The target was a Roadblock/LC7 family protein from Chloroflexota.

Target sequence: MRRIVEDLIRVDGVIGSLLVGKDGLVVASTLLDEEDAEILGAMSAAVFGEIDKATRRLGVGHLVDSIIDAKDGSILLLEAKELILVVITQRTVNLGLVKMEMRRAAKRISEAVPI

Starting minibinder sequence: NQVKELYESRAKAVGAMAGLLGTKRAREIKEQYKKEAKEVMDLYDAGKLNDREAIIELTKVFIKNATNLFDVFFKHMS

All structures and outcomes described here were predicted by computation, with each design judged at its binding interface, and none was measured.

## Mutant 1

Together, p.Thr67Phe and p.Met77Tyr, both in binder helix 3, made for a far worse predicted binder than the starting design. Phe67 lay against target Ile68, as threonine had. Tyr77 kept methionine's contact with target Ile88, left Asp36, and reached Leu31 and Ile15, hydrogen-bonding to the latter's backbone. Either ring may have been too bulky, but the contacts did not explain the loss.

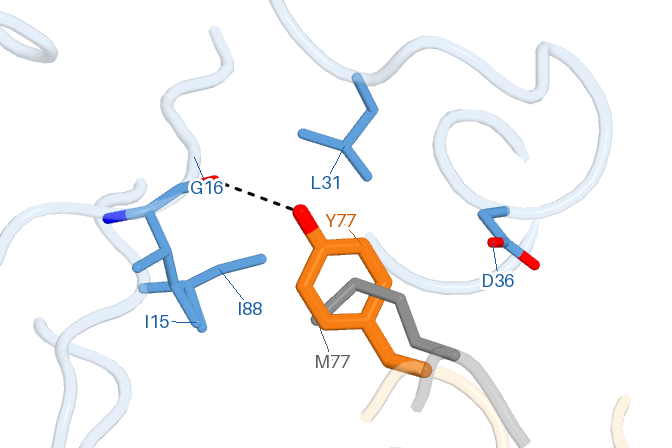
The p.Met77Tyr substitution near target Ile15, Leu31, Asp36 and Ile88, with the old side chain gray, the new one orange and target residues blue. In every panel, a dashed line is a polar contact in that particular model; the text counts only contacts that most of the models share.

## Mutant 2

According to the prediction, p.Lys34Leu with p.Thr67Ala made the binder better at holding the target. Position 34, in helix 2, had no lasting target contact with either side chain. Ala67 only grazed target Ile68, Asp69 and Ala70, where threonine had pressed on Ile68. A smaller residue may have let helix 3 settle against this strand, although a contribution from Leu34 could not be excluded. This became the best design so far.

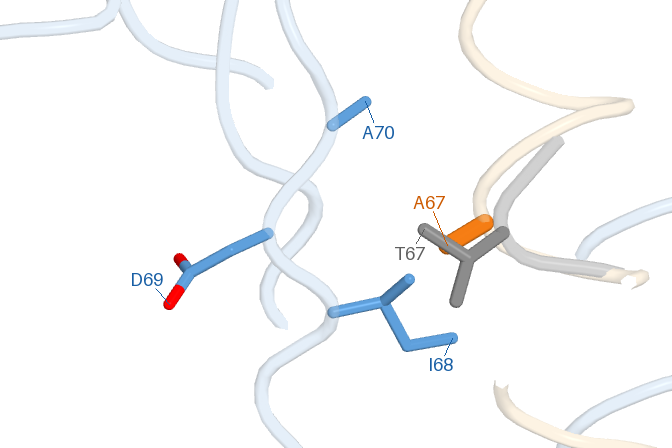
The p.Thr67Ala substitution beside target Ile68, Asp69 and Ala70.

## Mutant 3

Predicted affinity following p.Ala67Trp and p.Phe73Lys turned out far lower than for the best design so far. The mutant could not be placed reliably on the target, so its contacts were unknown. Tryptophan may have crowded the strand, while lysine replaced a ring that had covered target Asp36, Ile39 and Leu40, a partly hydrophobic patch. Both were dropped.

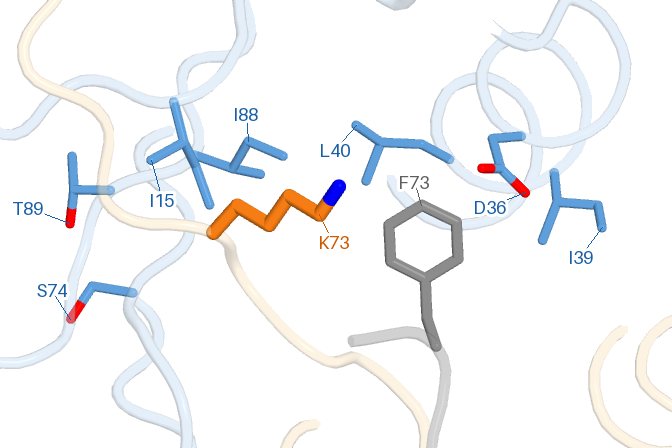
The p.Phe73Lys substitution, overlaid on the earlier design's pose, near target Asp36, Ile39 and Leu40.

## Mutant 4

With p.Ala67Pro, modelled binding deteriorated sharply versus the best design so far. Pro67 rested on target Ile68, and elsewhere binder Ser9 gained a hydrogen bond to target Lys53 and binder Phe62 reached target Ile51. Proline lacks the amide hydrogen that a helix needs, so strain in helix 3 plausibly outweighed these additions.

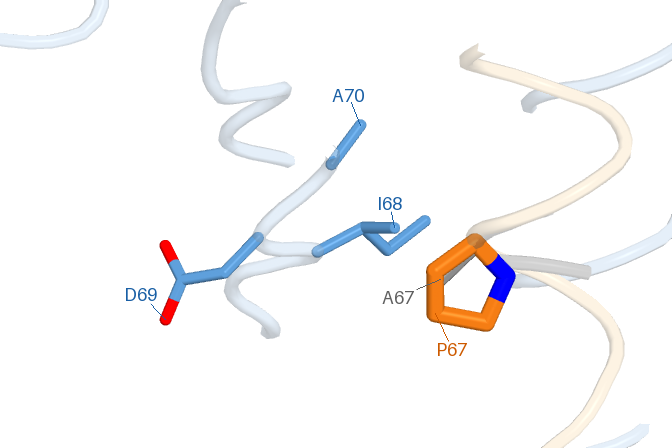
The p.Ala67Pro substitution next to target Ile68, Asp69 and Ala70.

## Mutant 5

Against the target, p.Ala67His made for a worse predicted binder. Histidine only brushed target Ile68 and Asp69, and binder Asp71 lost its hydrogen bond to the backbone of target Asp72. The larger side chain may have nudged the helix away from that loop. Ala67 stayed.

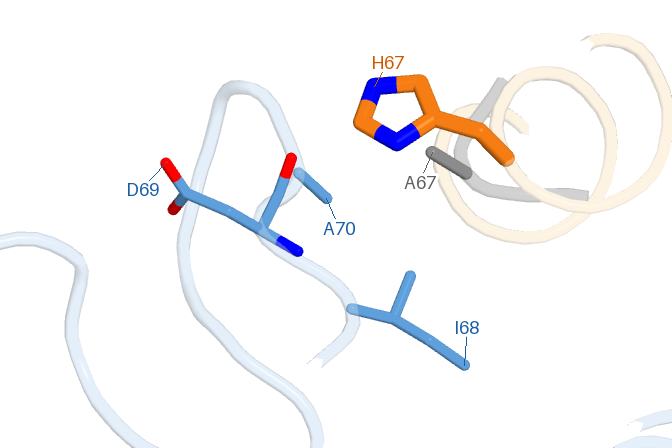
The p.Ala67His substitution facing target Ile68, Asp69 and Ala70.

## Mutant 6

The prediction left the binder about as good at holding the target after p.Lys75Asn. Near the end of helix 3, both lysine and asparagine made only glancing contact with target Asp72, which suggested that the charge contributed little here. Lys75 was retained.

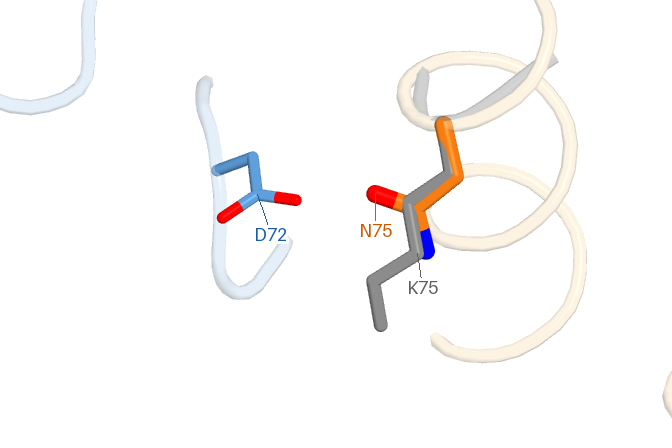
The p.Lys75Asn substitution near target Asp72.

## Mutant 7

Computed affinity following p.His76Arg turned out higher. Histidine had hydrogen-bonded to target Asp36, whereas arginine formed salt bridges with Glu35 and Asp36 and lay along Glu35 and Ile39. Binder Leu20 also met target Ile39, while binder Met77 left target Asp36. A long, positive side chain appeared well suited to this acidic stretch of helix, and the mutant became the best design so far.

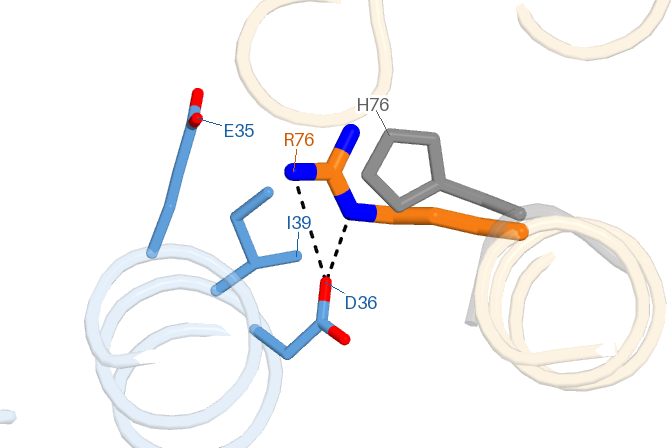
The p.His76Arg substitution with target Glu35, Asp36 and Ile39.

## Mutant 8

With p.Ser9Arg and p.Phe70Leu, predicted binding fell far below that of the best design so far. In helix 1, Arg9 turned serine's hydrogen bond with target Glu50 into a salt bridge, but sat against the like-charged Lys53. Phe70 had filled a hydrophobic pocket of target Leu40, Met43, Val47, Ile68 and Ile75, whereas leucine reached only Ala70 and Ile75. Binder Met17 and Phe74 also lost contact with target Val47 and Ile75, respectively. An underfilled pocket and charge repulsion were both plausible causes.

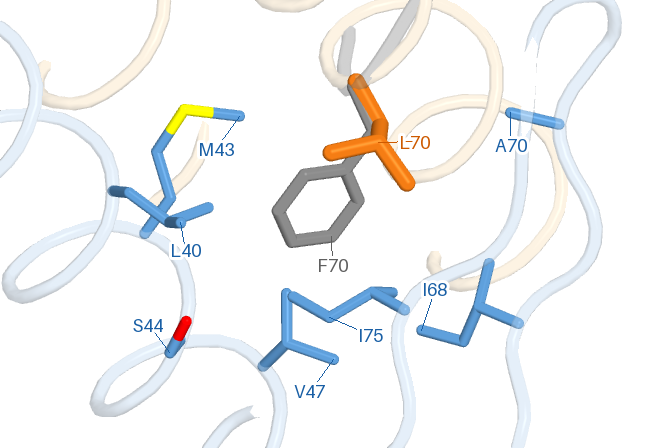
The p.Phe70Leu substitution among target Leu40, Met43, Val47, Ile68, Ala70 and Ile75.

## Mutant 9

The pair p.Ala67Asn and p.Phe74Asn made for a much poorer binder in the prediction. Asn67, like alanine, skimmed the target strand. Phe74 had nestled among target Ala70, Asp72, Gly73, Ile75 and Ile88, a site that Asn74 hardly engaged, and binder Asp71 lost its hydrogen bond to the target Asp72 backbone. Losing the ring from this largely nonpolar surface probably mattered, though Asn67 may have shared the blame.

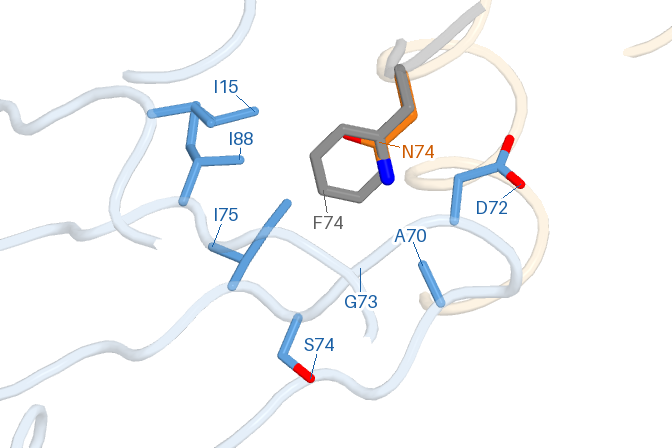
The p.Phe74Asn substitution near target Ala70, Asp72, Gly73, Ile75 and Ile88.

## Mutant 10

According to the prediction, p.Arg10Met and p.Phe70Tyr strengthened the binder's hold on the target. Met10, in helix 1, gave up arginine's salt bridge with target Glu50 but still lay against that residue and hydrogen-bonded to it through the backbone. Tyr70 kept the pocket contacts and added a hydrogen bond to target Ser44.

Contacts shifted along helix 1: Leu6 moved from target Lys53 and Arg57 to Ala54, Ser9 bonded to target Lys53, Ala13 met target Glu50, and Gln2 lost its backbone hydrogen bond to target Arg57. Either this reseating or the new hydroxyl could have helped. Both substitutions entered the best design so far.

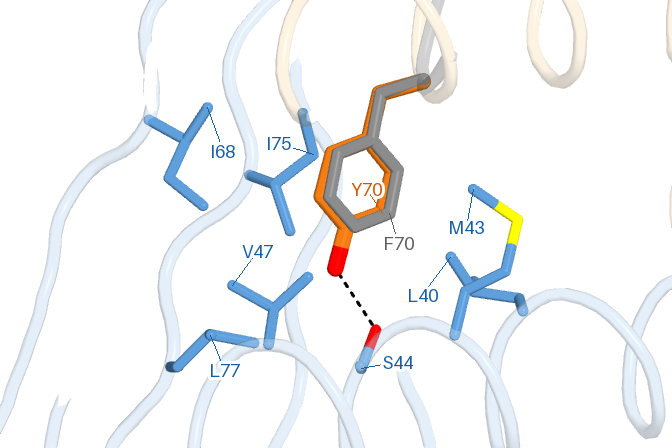
The p.Phe70Tyr substitution among target Leu40, Met43, Ser44, Val47, Ile68 and Ile75.

## Mutant 11

Expected affinity following p.Met10Ile and p.Arg52Ile was essentially unchanged. Ile10 still touched target Glu50, and Ile52, in helix 3, still touched target Leu58. Each lost its predecessor's hydrogen bond, so nonpolar contact seemed sufficient at both sites. Neither was adopted.

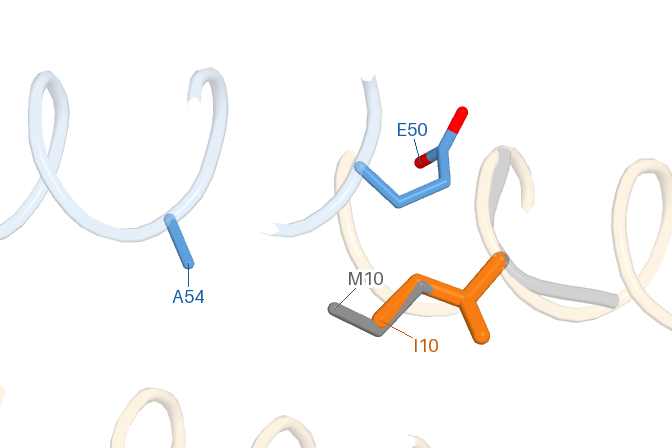
The p.Met10Ile substitution beside target Glu50 and Ala54.

## Mutant 12

With p.Leu6Arg, modelled binding held steady versus the best design so far. Arginine left target Ala54 for a salt bridge and a backbone hydrogen bond with Glu50, but lay against the positive Lys53 and Arg57. Binder Ser9 and Met10 lost hydrogen bonds to target Lys53 and Glu50, respectively, and binder Ile55 left target Arg57. Gains and losses apparently cancelled, and Leu6 stayed.

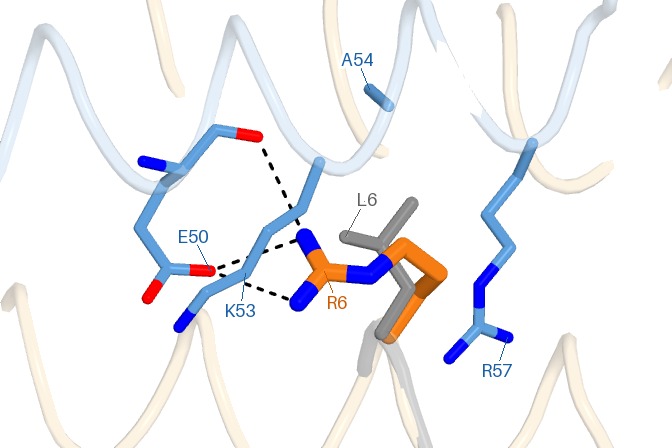
The p.Leu6Arg substitution amid target Glu50, Lys53, Ala54 and Arg57.

## Mutant 13

Combining p.Leu21Ile with p.Tyr70Met made for a far worse predicted binder. Ile21, in helix 1, kept leucine's contact with target Met43. Met70 retained target Met43, Ile68 and Ile75 but lost Leu40, Val47 and the bond to Ser44. The end of helix 3 also rearranged, with Lys75 losing a salt bridge to target Asp72 and approaching target Lys71. As with leucine at position 70, the result suggested that the pocket needed a ring, though Ile21 was not tested alone.

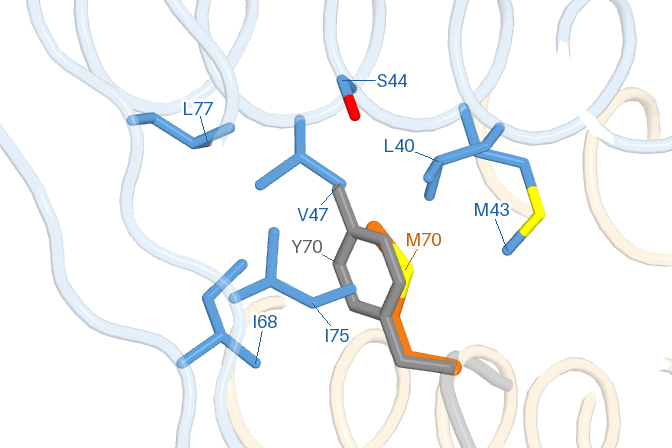
The p.Tyr70Met substitution among target Leu40, Met43, Ser44, Val47, Ile68 and Ile75.

## Mutant 14

In the prediction, p.Arg52Leu made the binder no better or worse at holding the target. Leucine stayed against target Leu58 without arginine's hydrogen bond to its backbone. As with isoleucine, that bond looked dispensable. Arg52 remained.

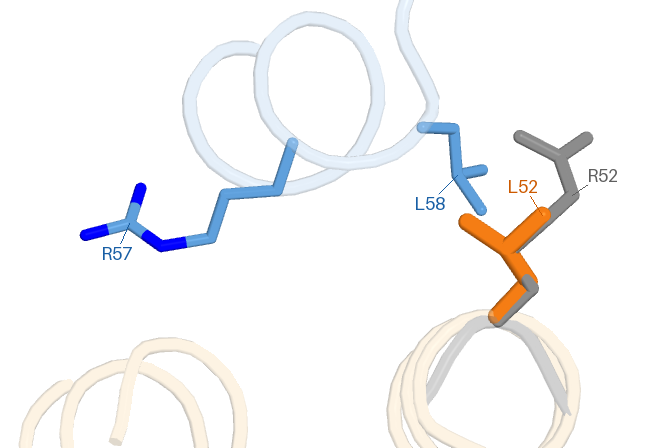
The p.Arg52Leu substitution next to target Arg57 and Leu58.

## Mutant 15

Computed affinity after p.Asn68His and p.Tyr70Phe turned out about the same. Binder position 68 made no persistent target contact either way. Phe70 kept the hydrophobic pocket contacts and lost only the bond to target Ser44. The ring therefore seemed to matter more than the hydroxyl, hinting that Met10 had contributed to the gain in mutant 10. The best design so far kept Asn68 and Tyr70.

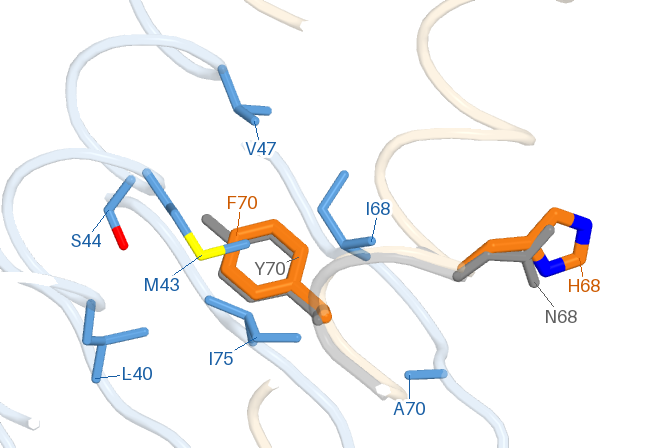
The p.Tyr70Phe substitution, made together with p.Asn68His, near target Leu40, Met43, Ser44, Val47, Ile68 and Ile75.

## Mutant 16

With p.Gln2Glu and p.Glu5Asp, at the start of helix 1, predicted binding stayed level. Glu2 remained against target Arg57 and added a backbone hydrogen bond, while the shorter Asp5 lost the salt bridge to that arginine. The changes may have offset each other, and neither was kept.

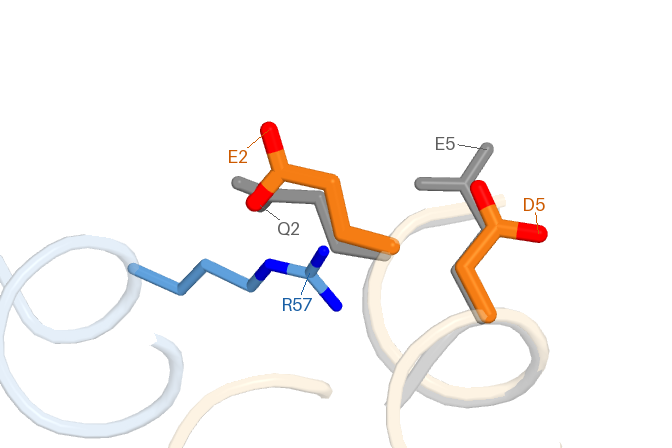
The p.Gln2Glu and p.Glu5Asp substitutions around target Arg57.

## Mutant 17

Against the target, p.Leu6Trp with p.Leu20Ile made for a worse binder in the model. Trp6 added target Lys53 to leucine's contact with Ala54, and Ile20 sat more firmly on target Ile39. However, binder Glu5 lost its salt bridge to target Arg57, Met10 its hydrogen bond to target Glu50, and Ile55 its contact with target Ala54. The broad ring may have displaced its neighbors, though Ile20 could also have contributed.

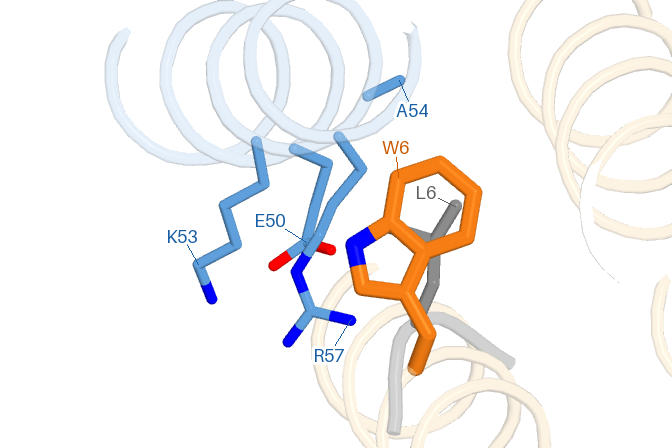
The p.Leu6Trp substitution near target Glu50, Lys53, Ala54 and Arg57.

## Mutant 18

According to the prediction, p.Leu20Tyr and p.Lys75Arg left the binder's hold much as it was. Tyr20 leaned on target Ile39 and Ala42, which leucine had only grazed. Arg75 preserved the salt bridge to target Asp72 but came near the positive Lys71. The extra contact brought no net benefit, and both were set aside.

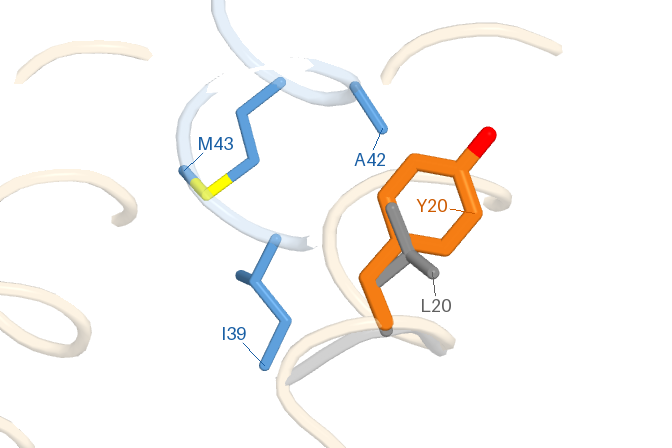
The p.Leu20Tyr substitution beside target Ile39, Ala42 and Met43.

## Mutant 19

Predicted affinity following p.Thr59Tyr and p.Asp71Asn, both in helix 3, turned out roughly unchanged. Tyr59 moved from target Ala54 to Ile51, which binder Phe62 no longer touched. Asn71 removed the like-charge pairing with target Asp72 and kept the bond to its backbone, but lost contact with target Ala70 and Lys71. Binder Gln2 and Leu6 regained their earlier helix contacts around target Arg57. These exchanges apparently balanced, and neither substitution was carried forward.

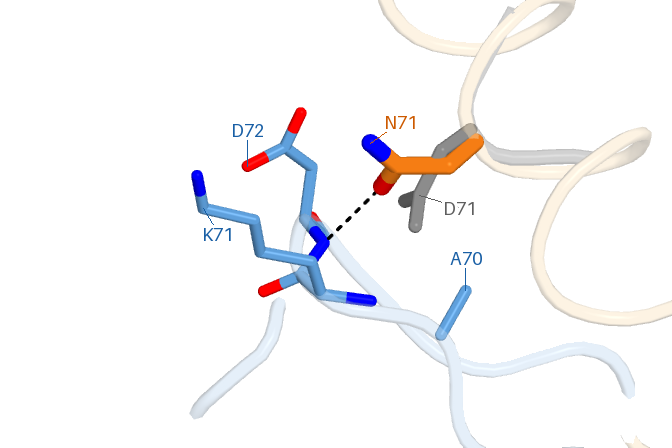
The p.Asp71Asn substitution at target Ala70, Lys71 and Asp72.

## The final design

The best design overall was mutant 10, carrying p.Arg10Met, p.Lys34Leu, p.Thr67Ala, p.Phe70Tyr and p.His76Arg. It was predicted to bind far better than the starting design, with a confidently modelled interface.

Final sequence: NQVKELYESMAKAVGAMAGLLGTKRAREIKEQYLKEAKEVMDLYDAGKLNDREAIIELTKVFIKNAANLYDVFFKRMS

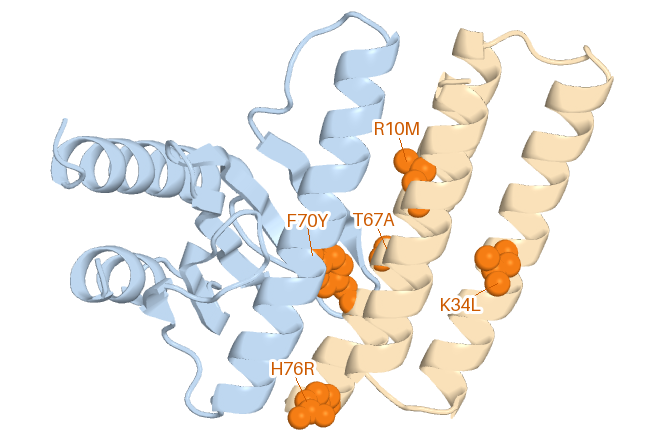
The whole final complex, with the target pale blue, the binder pale orange and side chains that differ from the start as orange spheres.

## What the predictions favored

The predictions favored aromatic side chains along binder helix 3. Tyrosine or phenylalanine at position 70 filled the pocket of target Leu40, Met43, Val47, Ile68 and Ile75. Phe73 covered target Ile39 and Leu40, and Phe74 covered target Ile75 and Ile88. Every mutant that removed one of these rings fared far worse, although each carried a second substitution. Alanine was favored at binder position 67, close to the target strand, and arginine at 76, facing target Glu35 and Asp36.

Binder Met17 and Leu21 supplied hydrophobic contact with target Met43, as Ile55, Ile56, Phe62 and Ile63 did along the target helix from Val47 to Leu58. Methionine or isoleucine suited binder position 10, and positions 52 and 75 tolerated changes of charge. The predictions argued against proline or larger residues at 67, nonaromatic residues at 70 and polar replacements at 73 and 74. More tentatively, they disfavored tryptophan at 6 and showed no benefit from placing arginine beside target Lys53.